Interviewer: What surface does this minibinder cover on its target, the 8-oxo-dGTP diphosphatase from Actinomycetes?

Designer: Mostly two loops and part of a neighboring helix, where nonpolar side chains and exposed backbone lie between charged residues. All structures and effects on binding here are computed, and none has been checked by experiment.

Interviewer: The target sequence is MPFEPFRAAVAVHGILRDGERTLLMRRADTTHRDGQLALPAGHLDGGEDAVAGLVRELREELGIAADPGACRLRVLVHTAPEHAEDFEYLHLFFDVGGWLGTPRIAEPHKCTELLWADTRTPPPDLVDYVGAALAAAERGETFARHGWPPAQH

The starting binder is MPRDTLDLSDEQRERMRERLEAQVEDGEISPAQYKPLLGVLTGDGLSEEERREYERRFDREALLDIAEAVLESR

Here is the predicted structure of the unmutated complex.
Amino acid sequence: MPFEPFRAAVAVHGILRDGERTLLMRRADTTHRDGQLALPAGHLDGGEDAVAGLVRELREELGIAADPGACRLRVLVHTAPEHAEDFEYLHLFFDVGGWLGTPRIAEPHKCTELLWADTRTPPPDLVDYVGAALAAAERGETFARHGWPPAQH
Amino acid sequence: MPRDTLDLSDEQRERMRERLEAQVEDGEISPAQYKPLLGVLTGDGLSEEERREYERRFDREALLDIAEAVLESR
């Protein structure tokens, strides 16, 4: 019998630091509600390794050239699907230790604001699993679960 | 064959240099970014070995996007 592996979506997130502050992007929302803040991020397209995908997303969203040799995985967050038909996600959060260029809004239909924030006191509208990842990173943890039912006995 | 630099006129190279110097002075890019950006975008000031290292290391499309933004900035 051929093996049919479980499939999950993979997203990569970049943690860009300036001193104690981290770069956040305000997501463009098609609803009439305020957009949430998140890290620069995107889906892997397949046929690319995770760092290559991160470098591509940082170019597309911020117009920068990230140094792939300075990208280090910090935290993996496994999120439960929000609805039965949604994918589970593996969110890979990388420290981006160096880049060329100045971060700017390169996709204005997807992002309305760049903000350098101290995420140890997170803004109230930070996307929840991003907040979980940054908190885990502060505790020196490399893995977190988000949105799963409490463990059973 | 991959290009080594943008296809810039001499006037565009000089404008690129002037714009990057202004961006360093204004704090938009760090002084450490100046030499790699100038070298990769114009070919000036890098050895062939240095240029090949930057081209292997950094995404070429990102470097081209940066070059276009620099040439079009005010």

Each trial changes the running best. What happens with Gln33Glu/Ala62Lys, in binder helices 2 and 4?

Designer: Computed binding drops sharply, and the model finds no reliable complex. Gln33 lies against target Leu100 and hydrogen-bonds to the backbone of Gly101, while Ala62 fits against target Arg59 and Ala65. Glutamate cannot donate a hydrogen bond as glutamine can, and lysine brings bulk and positive charge toward an arginine. Either could be responsible.

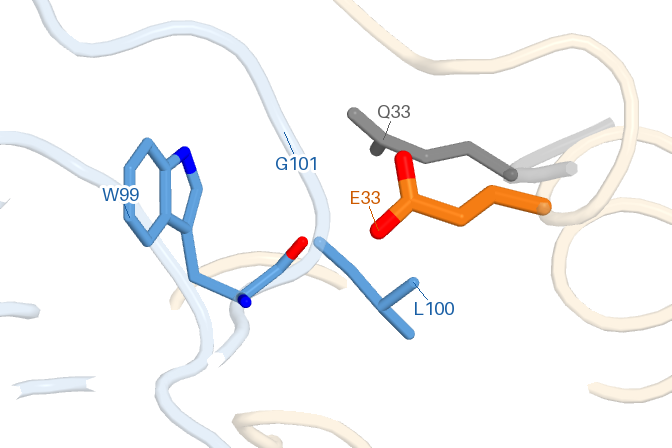
Gln33Glu, overlaid on the earlier pose near target Trp99, Leu100 and Gly101, with the old side chain gray, the new one orange and the target's residues blue. Dashes in these pictures mark polar contacts in a single prediction; the text goes by what most predictions agree on, which may be fewer bonds.

Interviewer: What about Asp44Glu/Glu61Gln, in a loop and helix 4?

Designer: The pair is predicted to be beneficial and becomes the running best. Binder position 44 makes no lasting contact with either side chain, and Gln61 leans on target Arg59 just as the glutamate does. The contacts don't explain the gain.

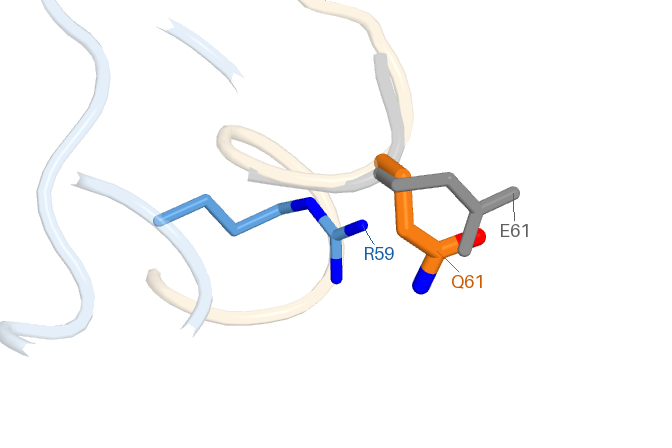
Glu61Gln beside target Arg59.

Interviewer: And Pro36Ile, in helix 2?

Designer: Computed binding goes up, so the swap stays. Proline only grazes target Leu100, whereas isoleucine packs against it, probably burying more nonpolar surface. Nearby, binder Gln33 moves its hydrogen bond from the target backbone at Gly101 to Trp99, and binder Glu28 loses its backbone hydrogen bond to target Thr102.

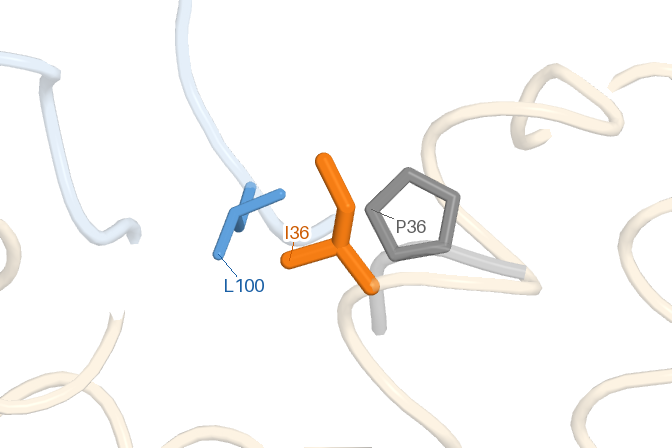
Pro36Ile beside target Leu100.

Interviewer: How does Phe58Tyr fare, in the loop before helix 4?

Designer: It is predicted to be neutral and is not kept. Both rings cover target Ala65, Ala66, Asp67 and Leu100, spanning the two loops. The added hydroxyl seems to be accommodated without finding a new partner.

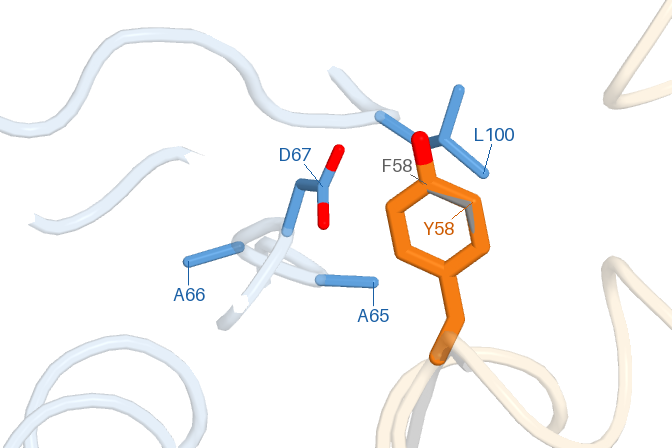
Phe58Tyr with target Ala65, Ala66, Asp67 and Leu100.

Interviewer: What about Phe58Asn/Gln61Trp/Ala62Glu, in that loop and helix 4?

Designer: This is a far poorer predicted binder, with no dependable placement on the target. A small, polar asparagine replaces the ring spanning the target loops, while both helix positions facing target Arg59 grow larger. Lost packing and crowding are both plausible, and the trial cannot separate them.

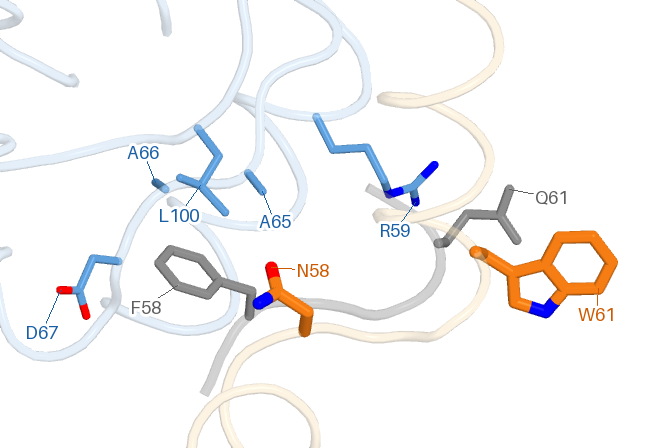
Phe58Asn and Gln61Trp, overlaid on the earlier pose near target Arg59, Ala65, Asp67 and Leu100.

Interviewer: And Asp65Ser, further along helix 4?

Designer: Computed binding goes down. Binder Asp65 forms a salt bridge with target Arg59, and serine trades that for a hydrogen bond to target Arg104. A neutral hydroxyl apparently cannot make up for the lost charge pairing, so the aspartate stays.

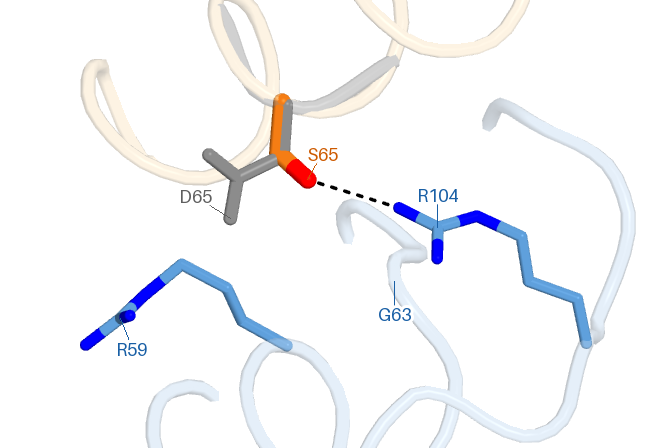
Asp65Ser with target Arg59, Gly63 and Arg104.

Interviewer: What does Gln33Asn/Phe58Tyr do?

Designer: It gives a better predicted binder, and both swaps are carried forward. The shorter Asn33 keeps the hydrogen bond to the backbone of target Trp99 and also settles against Leu100. Tyr58 touches the same residues as phenylalanine. Since tyrosine alone is neutral in this same background, the asparagine probably supplies the gain, though the two might cooperate.

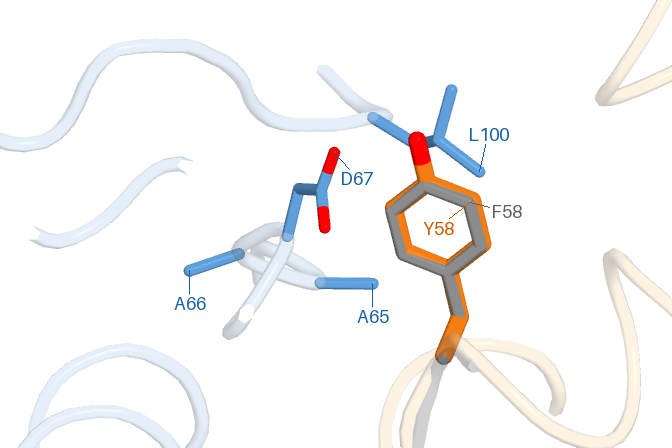
Phe58Tyr among target Ala65, Ala66, Asp67 and Leu100.

Interviewer: And Tyr58Phe/Ile66Val, in the loop and helix 4?

Designer: That combination is predicted to be deleterious. The ring keeps its partners. Binder Ile66 reaches target Ile64, Leu100 and Gly101, but valine, one carbon smaller, falls short of Leu100. With the two rings performing alike earlier, thinner packing at position 66 is the likelier cause.

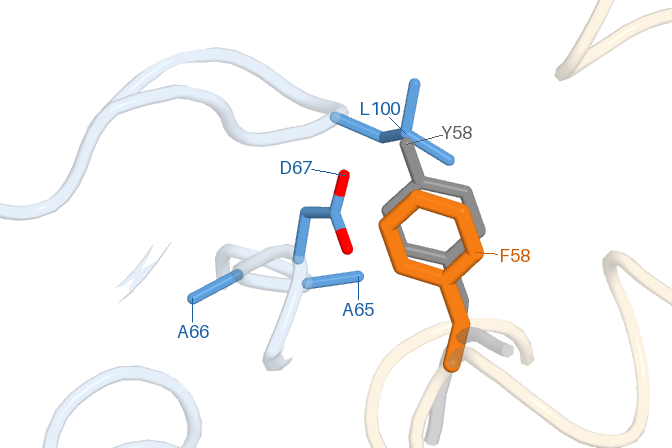
Tyr58Phe with target Ala65, Ala66, Asp67 and Leu100.

Interviewer: How about Glu28Tyr/Ile36Ala/Asp59Glu, in two loops and helix 2?

Designer: Computed binding falls steeply. Tyr28 gains packing and a backbone hydrogen bond with target Thr102, and Glu59 keeps the salt bridge to target Arg59 while packing against it and Val55. But Ala36 hardly reaches target Leu100, and binder Asn33 loses its hydrogen bond to target Trp99. I suspect the loosened hold of helix 2 outweighs the new contacts.

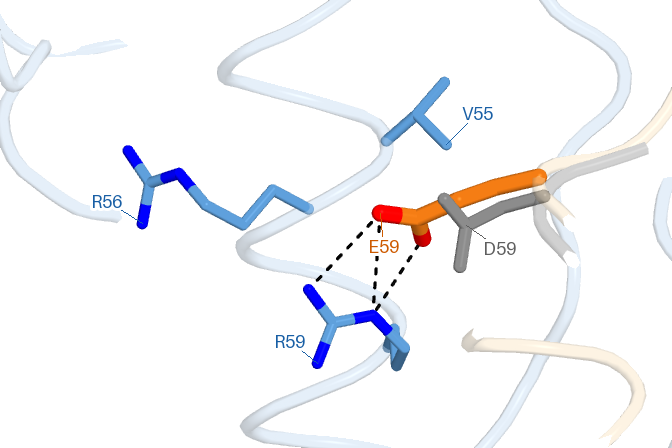
Asp59Glu with target Val55, Arg56 and Arg59.

Interviewer: What comes of Leu37Ile/Leu63Asn, in helices 2 and 4?

Designer: A much poorer predicted binder, whose position on the target is uncertain. Leu37 rests on target Leu100, and Leu63 brushes target Ala65 and Leu100. Isoleucine branches closer to the backbone, and asparagine puts a polar group in nonpolar surroundings. Either might disturb the interface or the binder's own fold.

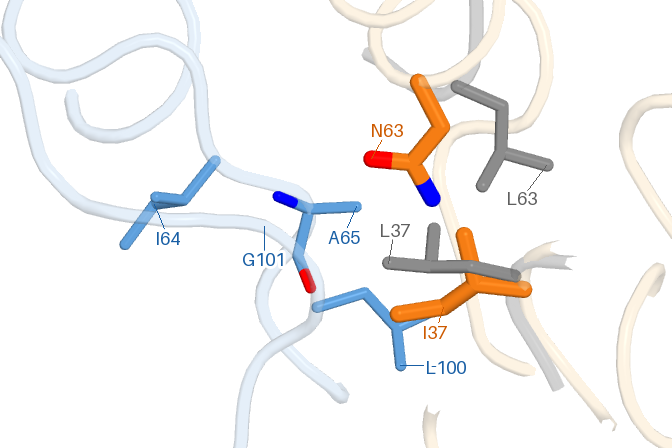
Leu37Ile and Leu63Asn, overlaid on the earlier pose near target Ile64, Ala65, Leu100 and Gly101.

Interviewer: And Asp59Pro, just before helix 4?

Designer: The swap is predicted to be deleterious and is set aside. Binder Asp59 pairs with the charge of target Arg59, while proline offers a nonpolar contact with target Val55. In this background, that seems too little return for a salt bridge.

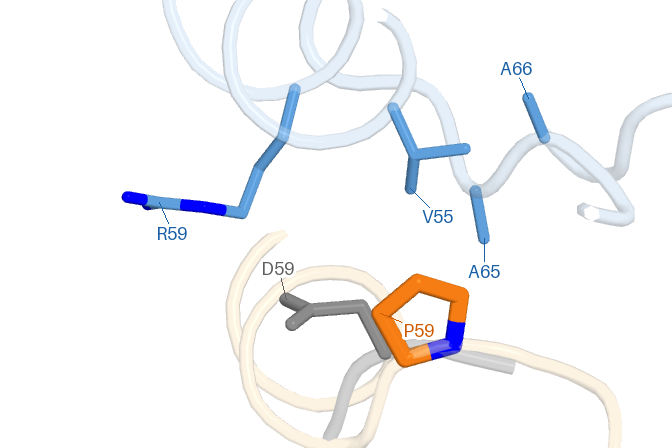
Asp59Pro with target Val55, Arg59, Ala65 and Ala66.

Interviewer: What about Arg57Asn/Tyr58Trp/Gln61Met, running from helix 3 into helix 4?

Designer: Computed binding goes down a long way, leaving no trustworthy model of the complex. Asparagine removes the charge that binder Arg57 pairs with target Asp67, tryptophan may be too big for the tyrosine's place across the loops, and methionine replaces a polar neighbor of target Arg59. No single swap can be blamed.

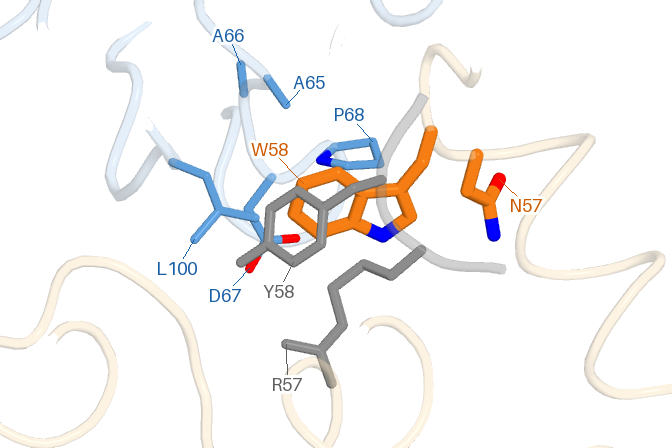
Tyr58Trp and Arg57Asn with target Ala65, Ala66, Asp67, Pro68 and Leu100.

Interviewer: And Ser73Ala, in the binder's tail?

Designer: Computed binding holds steady, and the running best stands. Neither side chain stays in touch with the target. Binder Ala69 loses its contact with target Arg104, at no evident cost.

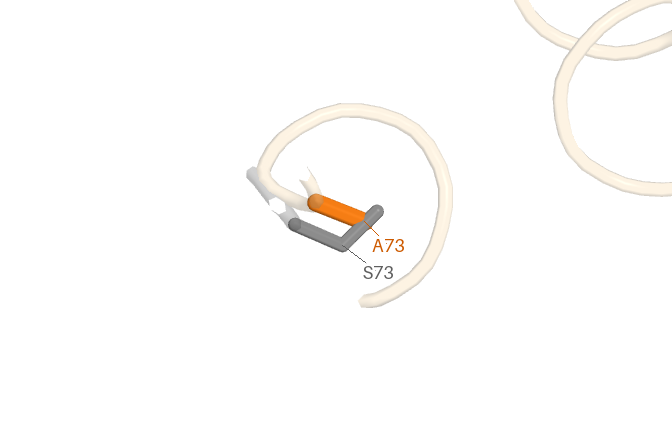
Ser73Ala, with no target residue close enough to draw.

Interviewer: How about Ala22Glu, in helix 1?

Designer: It is predicted to be neutral, so alanine remains. The position has no steady target partner before or after, which probably explains why the added charge matters so little.

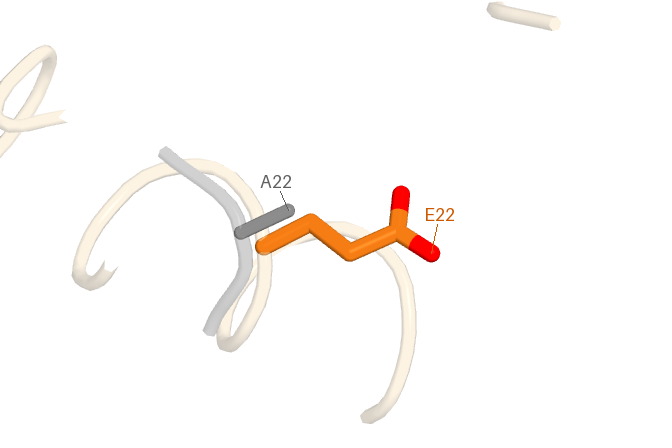
Ala22Glu, with no target residue near enough to show.

Interviewer: What happens with Arg13Val/Ile29Met, in helix 1 and the loop after it?

Designer: Computed binding is essentially unchanged, and neither swap is adopted. Position 13 stays clear of the target. Ile29 only skims target Thr102, while the longer, flexible methionine lies against Gly101. Binder Gln23 and the Glu28 backbone gain hydrogen bonds to target Thr102, and binder Ala69 leaves target Arg104. New contacts evidently need not bring a net gain.

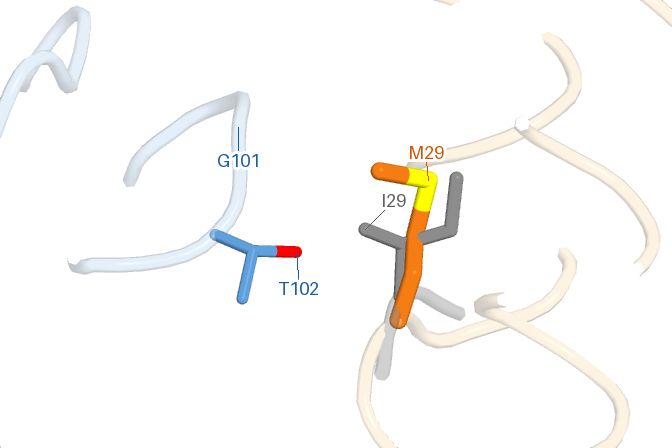
Ile29Met beside target Gly101 and Thr102.

Interviewer: And Glu28Asp/Ile36Thr, in that loop and helix 2?

Designer: The result is a poorer predicted binder. Either acid at position 28 makes only glancing contact with target Thr102. Thr36 still meets target Leu100, but it is smaller and more polar, and binder Asn33 loses its contacts with both Trp99 and Leu100 on the target. As with alanine, this suggests that isoleucine helps seat helix 2.

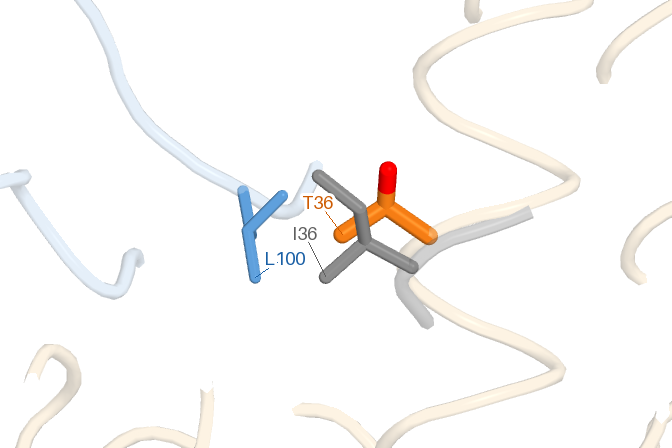
Ile36Thr beside target Leu100.

Interviewer: What about Glu28Lys/Ile29Val/Leu37Phe, in the same region?

Designer: It is predicted to be strongly deleterious, and no convincing bound arrangement emerges. The loop swaps reverse a charge and trim a side chain near target Thr102, while a rigid ring replaces the leucine against target Leu100. Crowding there is plausible, but Leu37 never changes alone.

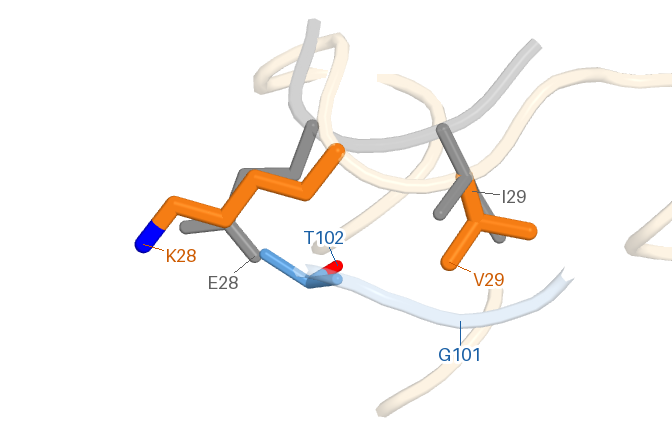
Glu28Lys and Ile29Val, overlaid on the earlier pose near target Gly101 and Thr102.

Interviewer: And Ile29Met/Arg56Ser/Asp59Pro, in two loops and helix 3?

Designer: Computed binding goes up, making this the running best. Met29 again meets target Gly101, and binder Gln23 and Glu28 again hydrogen-bond to target Thr102. Position 56 has no steady target contact either way. Pro59 gives up the salt bridge to target Arg59 but now packs against both Val55 and Ala65, and binder Tyr58 extends to target Trp99. Meanwhile, binder Arg57 loses its salt bridge to target Asp67, and binder Ile66 and Ala69 part from target Leu100 and Arg104, respectively.

Proline alone lowers computed binding, and methionine brings no gain alongside Arg13Val. The benefit may come from Ser56 or from the swaps reseating the binder together.

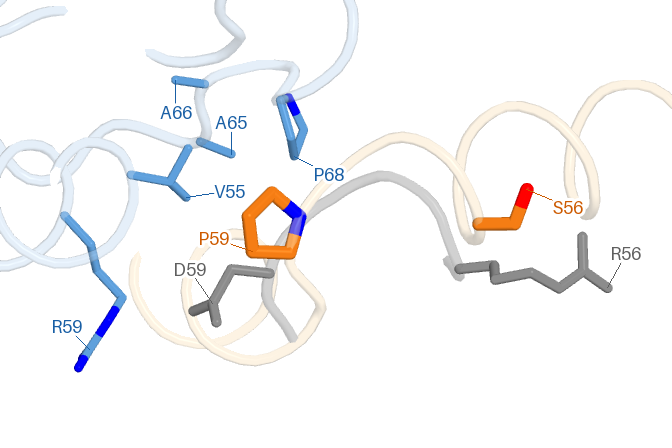
Asp59Pro and Arg56Ser with target Val55, Arg59, Ala65, Ala66 and Pro68.

Interviewer: Which design is best overall?

Designer: That one, a far better predicted binder than the start, with a confidently modeled interface. It carries Ile29Met/Gln33Asn/Pro36Ile/Asp44Glu/Arg56Ser/Phe58Tyr/Asp59Pro/Glu61Gln.

Its sequence is MPRDTLDLSDEQRERMRERLEAQVEDGEMSPANYKILLGVLTGEGLSEEERREYESRYPRQALLDIAEAVLESR

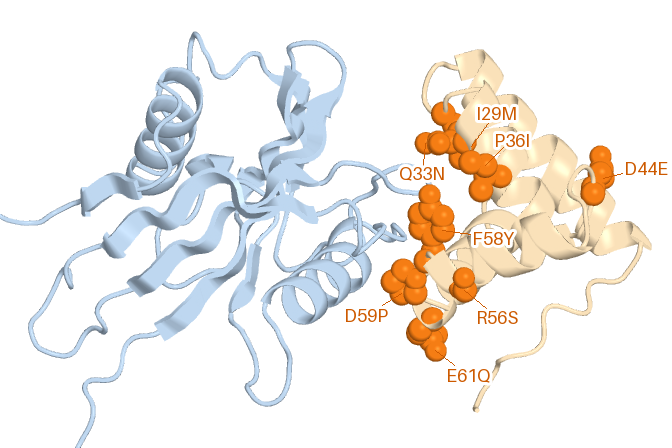
The whole final complex, with the target pale blue, the binder pale orange and the side chains that differ from the start as orange spheres.

Interviewer: So what does this target want from a binder?

Designer: The predictions favor nonpolar packing around target Leu100, from binder Ile36 and Leu37, with a short amide at 33 bonding to the target backbone. They favor phenylalanine or tyrosine at binder position 58 across the two loops, Ile66 against target Ile64, and Asp65 paired with target Arg59, next to Gln61 and a small Ala62. At the edges, binder Gln23, Glu28 and Met29 engage target Gly101 and Thr102, and binder Arg57 rests on target Asp67.

They argue against removing the charge at binder position 65, or trading Asp59 for proline without accompanying swaps. Less certainly, because those swaps come in groups, they discourage smaller side chains at 36 and 66, larger charged ones at 62, asparagine or tryptophan at 58, and replacing the leucines at 37 and 63.